# A nanobody against a bacterial PilZ domain-containing protein

The target, a bacterial PilZ domain-containing protein: MELETDMERRWSDRLHVALDAVLLPQDSPLERCRTRDIGLEGAFLCTRQPRFRTGTRLDVEFLVPRDGELARRCLPALVIHHAEDGLGVMFLAFDQQTFRSIEELVYGTASLRLGAGN

The starting nanobody, numbered sequentially along its chain: QVQLQESGGGLVQAGGSLRLSCAGSGRFSEVNAVAWFRQAPGKEREFVSSIRFDVGRTVYRDSVKGRFTIARDNAANAVYLQMNSLKPEDTAVYYCAAIFFREAEVYWGQGTQVTVSS

Co-folded model of the target and the binder:
Amino acid sequence: MELETDMERRWSDRLHVALDAVLLPQDSPLERCRTRDIGLEGAFLCTRQPRFRTGTRLDVEFLVPRDGELARRCLPALVIHHAEDGLGVMFLAFDQQTFRSIEELVYGTASLRLGAGN
Amino acid sequence: QVQLQESGGGLVQAGGSLRLSCAGSGRFSEVNAVAWFRQAPGKEREFVSSIRFDVGRTVYRDSVKGRFTIARDNAANAVYLQMNSLKPEDTAVYYCAAIFFREAEVYWGQGTQVTVSS
């Protein structure tokens, strides 16, 4: 097992989780997808044929588990990366509720990821 | 309205350094983040680096991490990108983008050419 996959000196922690998500472009049909990972500053969204160029502004909507229900959180994003299997986005804005939802998802109440240790 | 002017591009030998500047006028004091992108001939535009003004958080493309530094100059209403240890593959037109969180708007500069010779 090699560690070269890591540019793991990531600037923000990412939770590897498959959340249901929707890409909401301004002038075309919405696209349903799933995250590969999500953090406070962005997410990677799995799609087989990414159609949005780097620099495209779109909204992303996530269904985040909360208190046994699914909460809908939507925020604007900028496409910053293309890959064969998906799109990386940077979140442009946070309202307070959305920020807290992502923060709680990624860090949890104890701010420990399984295996993170301390 | 915000207007962005990139400067600092030019021709440099591999291993050299350049400092790009993204100077803003108008509503630049209301900008929440600035990002640098680049586009080489025949290639798609790609993310290089970003800085969020509220928390000072910086993000870098993996291939430039440790070589490039983004920073804000509050006194000059500007963001700069210090590019060290330049390589021929860094040759591109570099664009800055100013991001307004409230409006979820992105404004682009006109670009500055960086050419790194062997």

All structures and binding outcomes here are computed predictions, not measurements.

## CDR2 and CDR3 around the target's E41, M90 and L92

R52, in the binder's CDR2, only grazes the target's E41. Is R52I a neutral substitution as far as binding goes? No, it is predicted to be detrimental. The mutant has no reliable modelled pose, so we cannot say which contacts change. The starting design remains our reference.

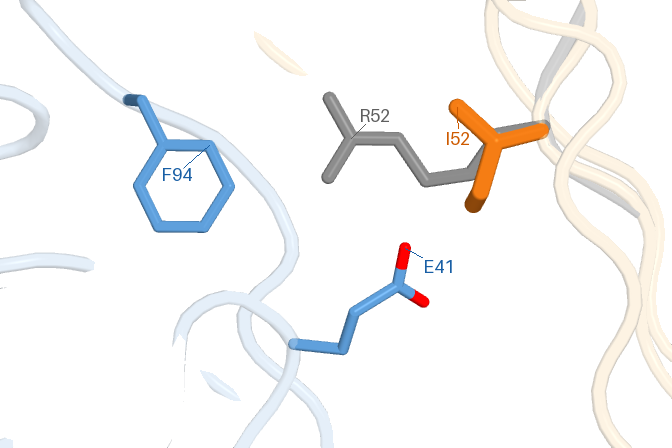
R52I, overlaid on the earlier pose near target E41 and F94, with the old side chain gray, the new one orange and target residues blue. In every panel, a dashed line is a polar contact in that particular model; a bond that most other predictions lack is treated as absent in the text.

Now pair R52P with V106Q, replacing a CDR3 valine that brushes the target's L78 and L92. Which binds more tightly, this mutant or the reference? The reference is predicted to, and the mutant finds no convincing placement. Proline restricts the backbone and glutamine brings a polar group toward leucines, so either could be responsible.

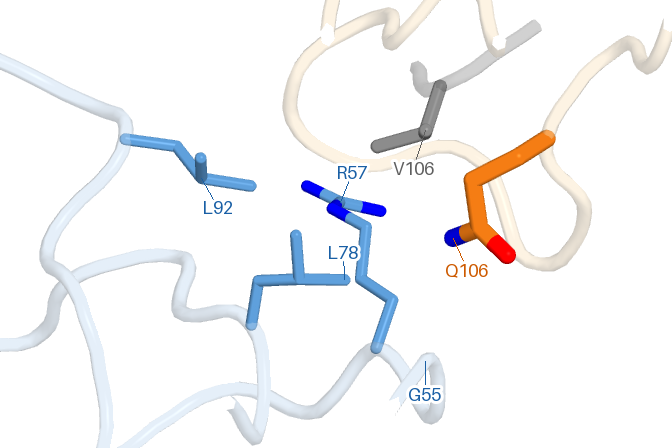
V106Q with target G55, R57, L78 and L92.

In CDR2, S50 lightly touches the target's M90, while the binder's R57 lies against W11, S12 and E41 and forms a salt bridge with that glutamate. With S50D and R57S, does the binder become less sticky? Yes, by prediction, and its pose becomes uncertain. Trading a positive charge for a negative one near E41 is a plausible cause.

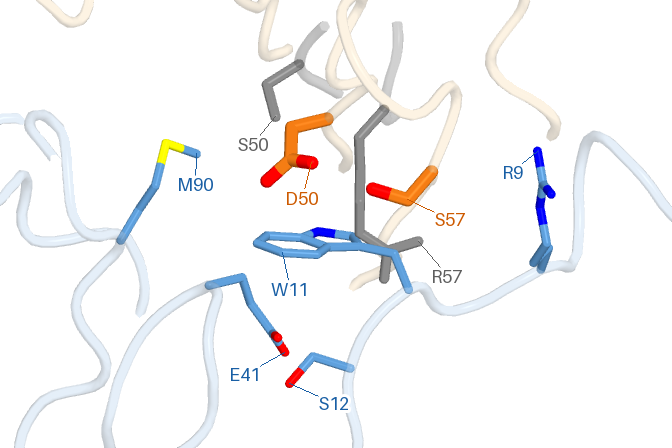
R57S and S50D with target R9, W11, S12, E41 and M90.

In CDR3, I99 skims the target's M90 and L92, and V106 skims L78 and L92. Are I99L and V106A together neutral? No, the calculation finds them harmful and yields no dependable pose. Both positions stay hydrophobic, which hints that shape or size matters at one or both.

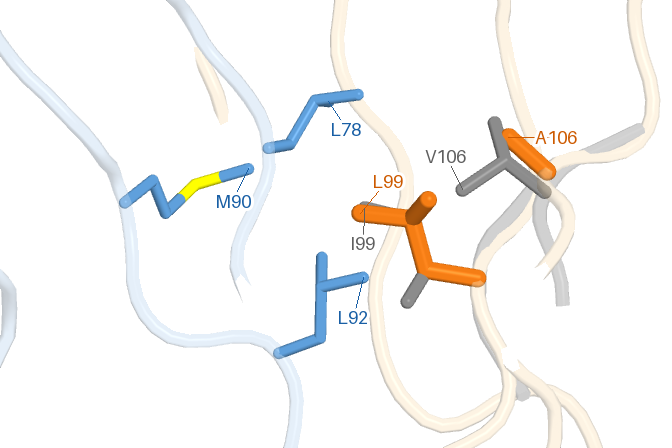
I99L and V106A, overlaid on the earlier pose near target L78, M90 and L92.

Return to the binder's R52 and its faint contact with the target's E41. Which holds on more tightly, the R52V mutant or the reference? The prediction favors the reference and cannot place the mutant with confidence. Isoleucine and valine each cost something alone, suggesting that arginine's reach or polar tip matters more than its light contact implies.

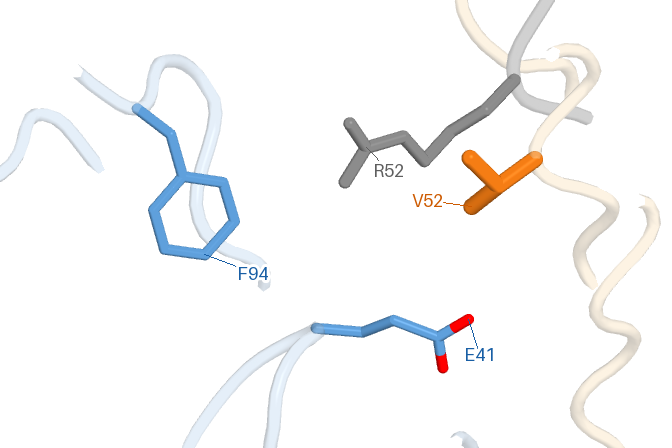
R52V with target E41 and F94.

T58 in CDR2 just reaches the target's W11, and I99 just reaches M90 and L92. Do T58G and I99V make the binder less sticky? Yes, they are expected to, and no clear pose emerges. Glycine may loosen the backbone and valine may fall short of the target, but we cannot separate the two effects.

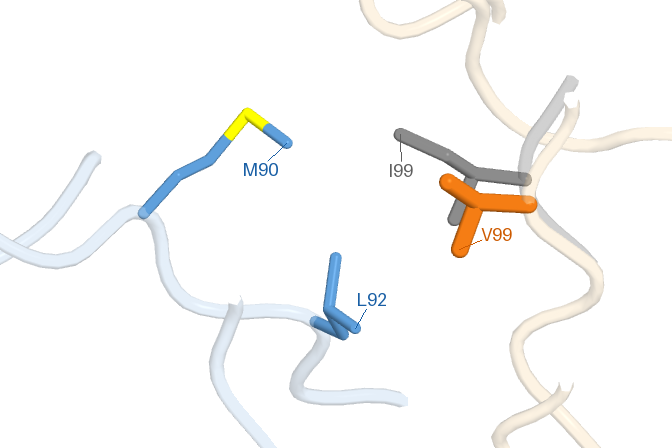
I99V with target M90 and L92.

Next, T58P replaces that same threonine beside the target's W11, and E105Q changes a CDR3 residue with no lasting target contact. Is this pair neutral? No, it is modelled as detrimental, with the binder's position unresolved. Proline, like glycine, might disturb the local backbone, though neither is tested alone.

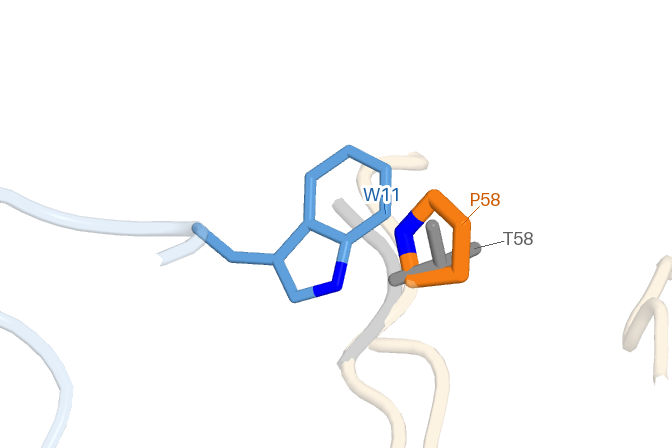
T58P, overlaid on the earlier pose near target W11.

Take E105L with V106N, where the binder's glutamate has no steady partner and its valine grazes the target's L78 and L92. Does the mutant or the reference bind more tightly? The reference, according to the prediction; the mutant's pose is unreliable. Every mutant lacking V106 has fared worse, perhaps because valine suits these leucines, but each carries another substitution.

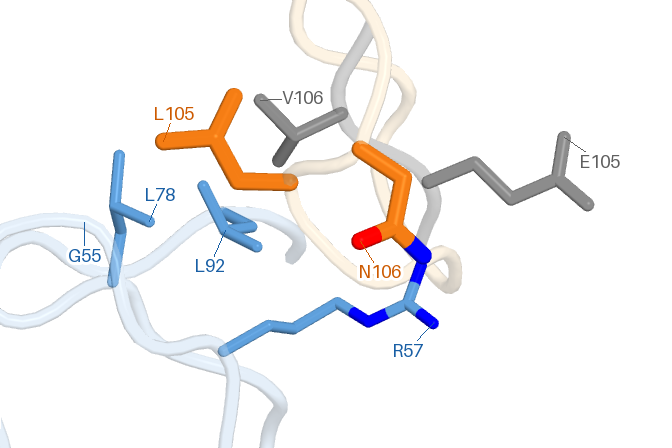
V106N and E105L, overlaid on the earlier pose near target G55, R57, L78 and L92.

## The binder's side facing W11 and E41, and a CDR3 position

The binder's R57 bridges to the target's E41 and rests on W11 and S12, and V59 also rests on W11. With R57K and V59G, is the binder less sticky? Yes, it is predicted to be, and no trustworthy pose appears. Lysine keeps the charge, so the cost may lie in its different shape or in losing valine's side chain.

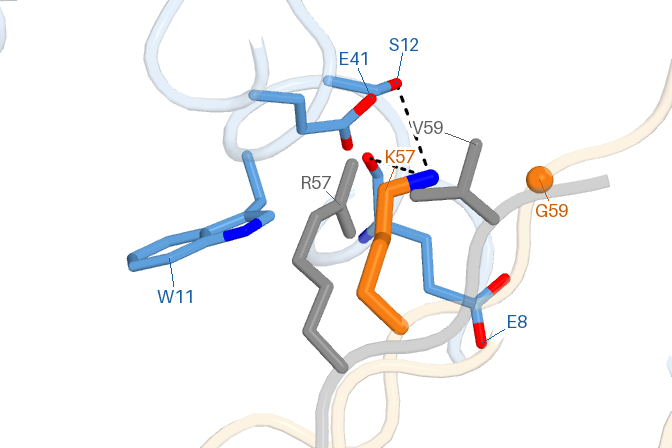
R57K and V59G with target E8, W11, S12 and E41.

What if we enlarge two CDR2 residues, S50 at the edge of the target's M90 and V59 against W11? Are S50W and V59L together neutral? Yes, predicted binding is about the same, and neither is kept. The pose shifts, with W50 settling on M90 and L59 leaving W11 to graze E41. The gain in packing may simply offset the loss.

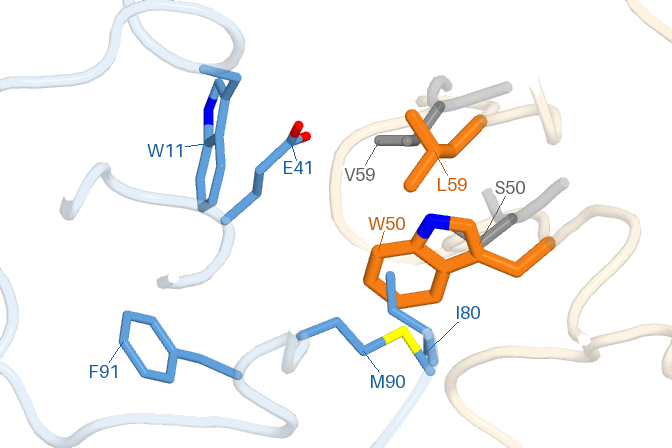
V59L and S50W with target W11, E41, I80, M90 and F91.

E105D shortens the CDR3 glutamate that makes no steady target contact. Which binds more tightly, mutant or reference? Neither; they look equivalent in the calculation, and the reference stays. Aspartate finds no lasting partner either and keeps the charge, so the interface probably has little to respond to.

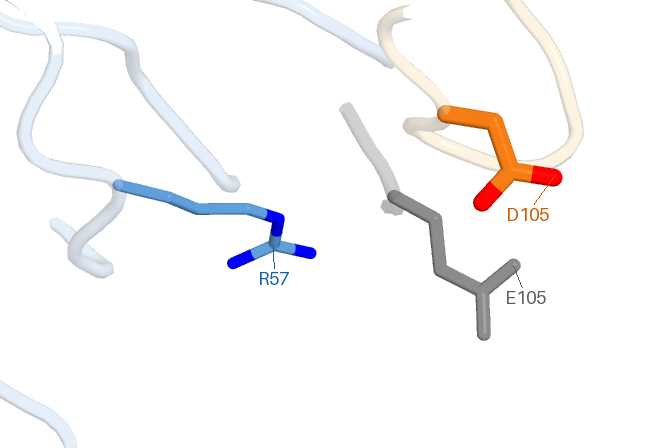
E105D with target R57.

Now combine R57L with V59L, replacing the binder's arginine that bridges to the target's E41 and the valine that lies on W11. Does the binder become less sticky? No, it is predicted to become stickier, and this mutant is our new reference.

L57 packs against E41, and L59 lightly touches E41 and M90. Elsewhere, the binder's V55 comes to rest on W11, and its framework E44 forms a salt bridge with the target's R53. These gains may outweigh the lost bridge, which is evidently dispensable in this setting.

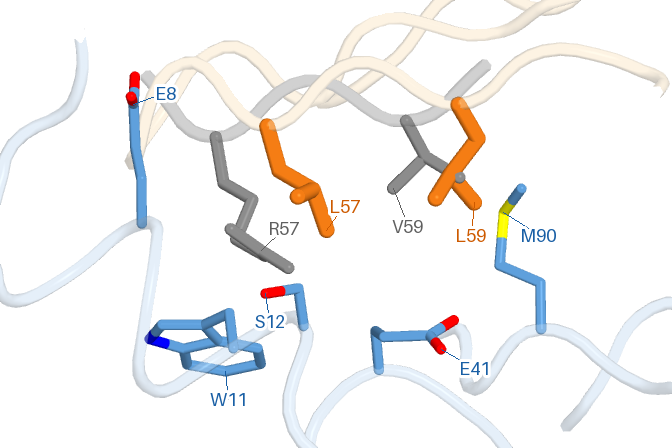
R57L and V59L with target E8, W11, S12, E41 and M90.

In this reference, CDR2's V55 lies on the target's W11 and G56 brushes E8. Are V55I and G56E neutral? No, they are predicted to weaken binding. I55 still sits on W11 and L59 packs closer to E41, but E56 has no steady contact, and the binder's R45 loses its hydrogen bond to the target's T54 backbone. The new glutamate may be repelled by E8, or the loop may need glycine's flexibility.

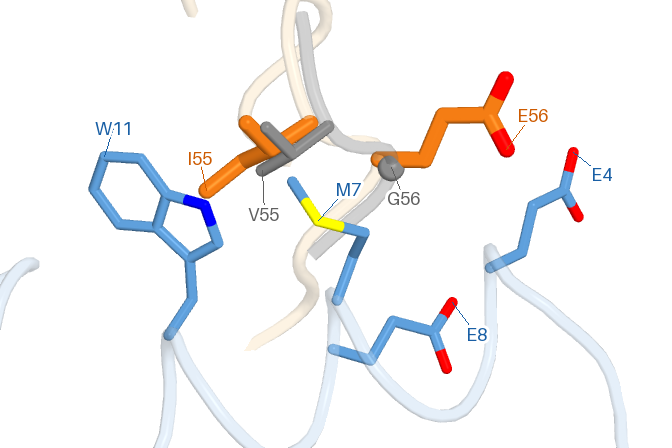
V55I and G56E with target E4, M7, E8 and W11.

The binder's L57 leans on the target's E41, and L59 grazes E41 and M90. Compare the L57N and L59H mutant with the reference: which binds more tightly? The reference is expected to. Yet both new residues hydrogen-bond to E41, with N57 also packing on W11 and H59 on E41. The contacts do not readily explain the loss; perhaps these bonds fail to repay the cost of stripping water from polar groups.

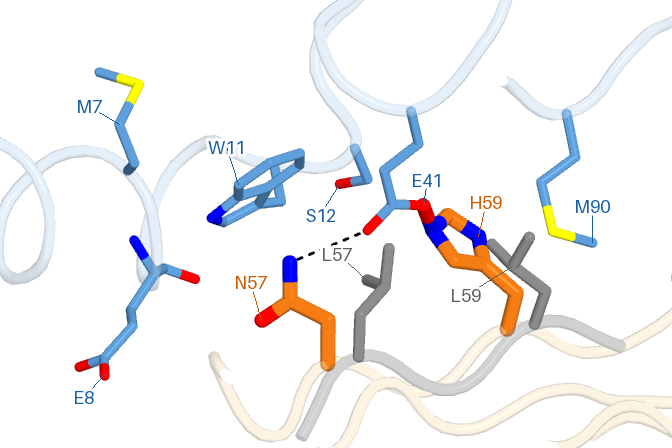
L57N and L59H with target M7, E8, W11, S12, E41 and M90.

## CDR3 and the strand around the target's R57

A104 in CDR3 touches the target's P76 and makes a backbone hydrogen bond to the target's R57. Combine A104Y with L57R, which restores arginine where the binder's leucine lies against E41. Is the binder now less sticky? No, the prediction makes it stickier, and both substitutions enter the reference.

Y104 spreads across the target's P25, Q26, R57, L58 and D59 and hydrogen-bonds to D59. The binder's R57 lies on W11, which R52 and V55 leave. Its S50 and L59 settle on M90, and R52 bonds to the L92 backbone. Tyrosine's broad ring and hydroxyl plausibly suit this partly polar surface, though the arginine may share the credit.

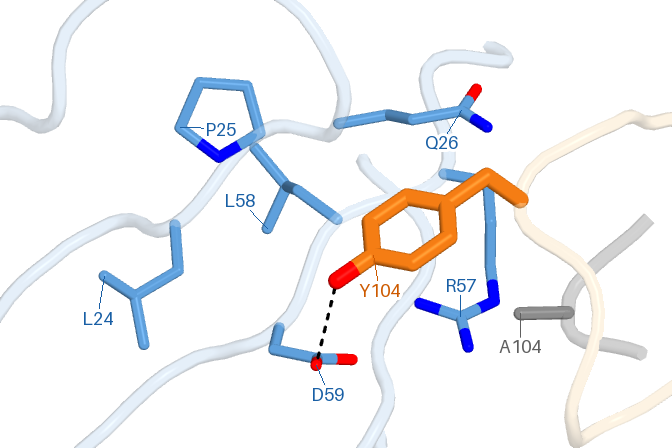
A104Y, with the old binder overlaid on the new pose, near target L24, P25, Q26, R57, L58 and D59.

F100 in CDR3 makes only glancing contact with the target's R57. Is F100G neutral for binding? No, it is predicted to be strongly beneficial, and it is kept.

G100 makes just as little contact, and the changes lie elsewhere. N32 in CDR1 now hydrogen-bonds to the target's L92 backbone, while R52 packs on M90 and bonds to the F91 backbone. The binder's F101 leaves L92 and A93, and its E44 loses a hydrogen bond to H82. Removing the ring probably lets CDR3 rearrange so that the other loops sit better.

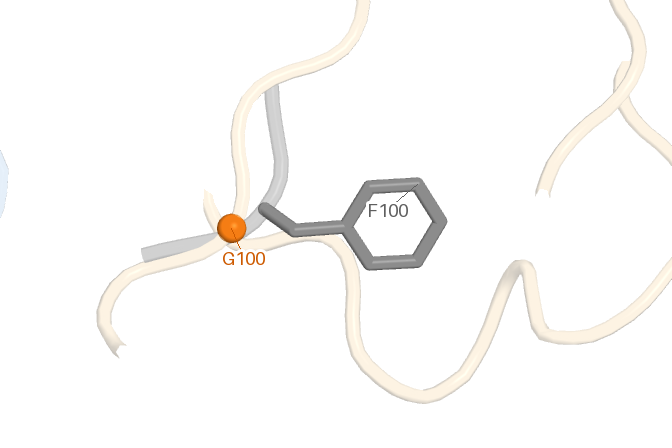
F100G, with no target residue close enough to be drawn.

## The whole interface

The F100G mutant is the best design overall, with a confidently modelled interface and far better predicted binding than the start. Its net substitutions are V59L, F100G and A104Y.

Its sequence: QVQLQESGGGLVQAGGSLRLSCAGSGRFSEVNAVAWFRQAPGKEREFVSSIRFDVGRTLYRDSVKGRFTIARDNAANAVYLQMNSLKPEDTAVYYCAAIGFREYEVYWGQGTQVTVSS

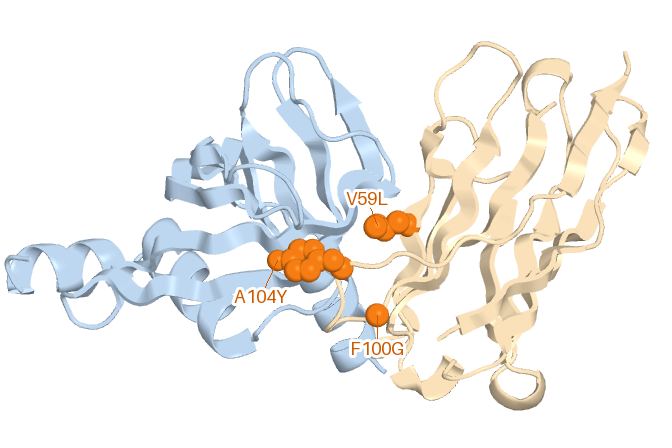
The final complex, with the target pale blue, the binder pale orange and side chains that differ from the start as orange spheres.

What does this target want? The predictions favor nonpolar cover for its strands and neighboring loops: the binder's F37 on T54, G55 and L78, F47 on I80, W108 on G55, and I99 on L78 and L92. S50, R52 and L59 gather around M90, while N32 and R52 supply hydrogen bonds to the adjoining backbone.

At the target's W11, the binder offers V55 and R57, which also forms salt bridges with E8 and E41, although leucine is accommodated at 57 alongside L59. In CDR3, the predictions favor glycine at 100 and a tyrosine at 104 that reaches D59. V106 packs against the target's R57, and E103 bonds to it through the backbone.

They most clearly disfavor short hydrophobic residues at binder position 52 and the bulky phenylalanine at 100. With less certainty, because the substitutions come in pairs, they argue against acids at 50 or 56, glycine or proline at 58, replacing I99 or V106, and exchanging leucines at 57 and 59 for asparagine and histidine.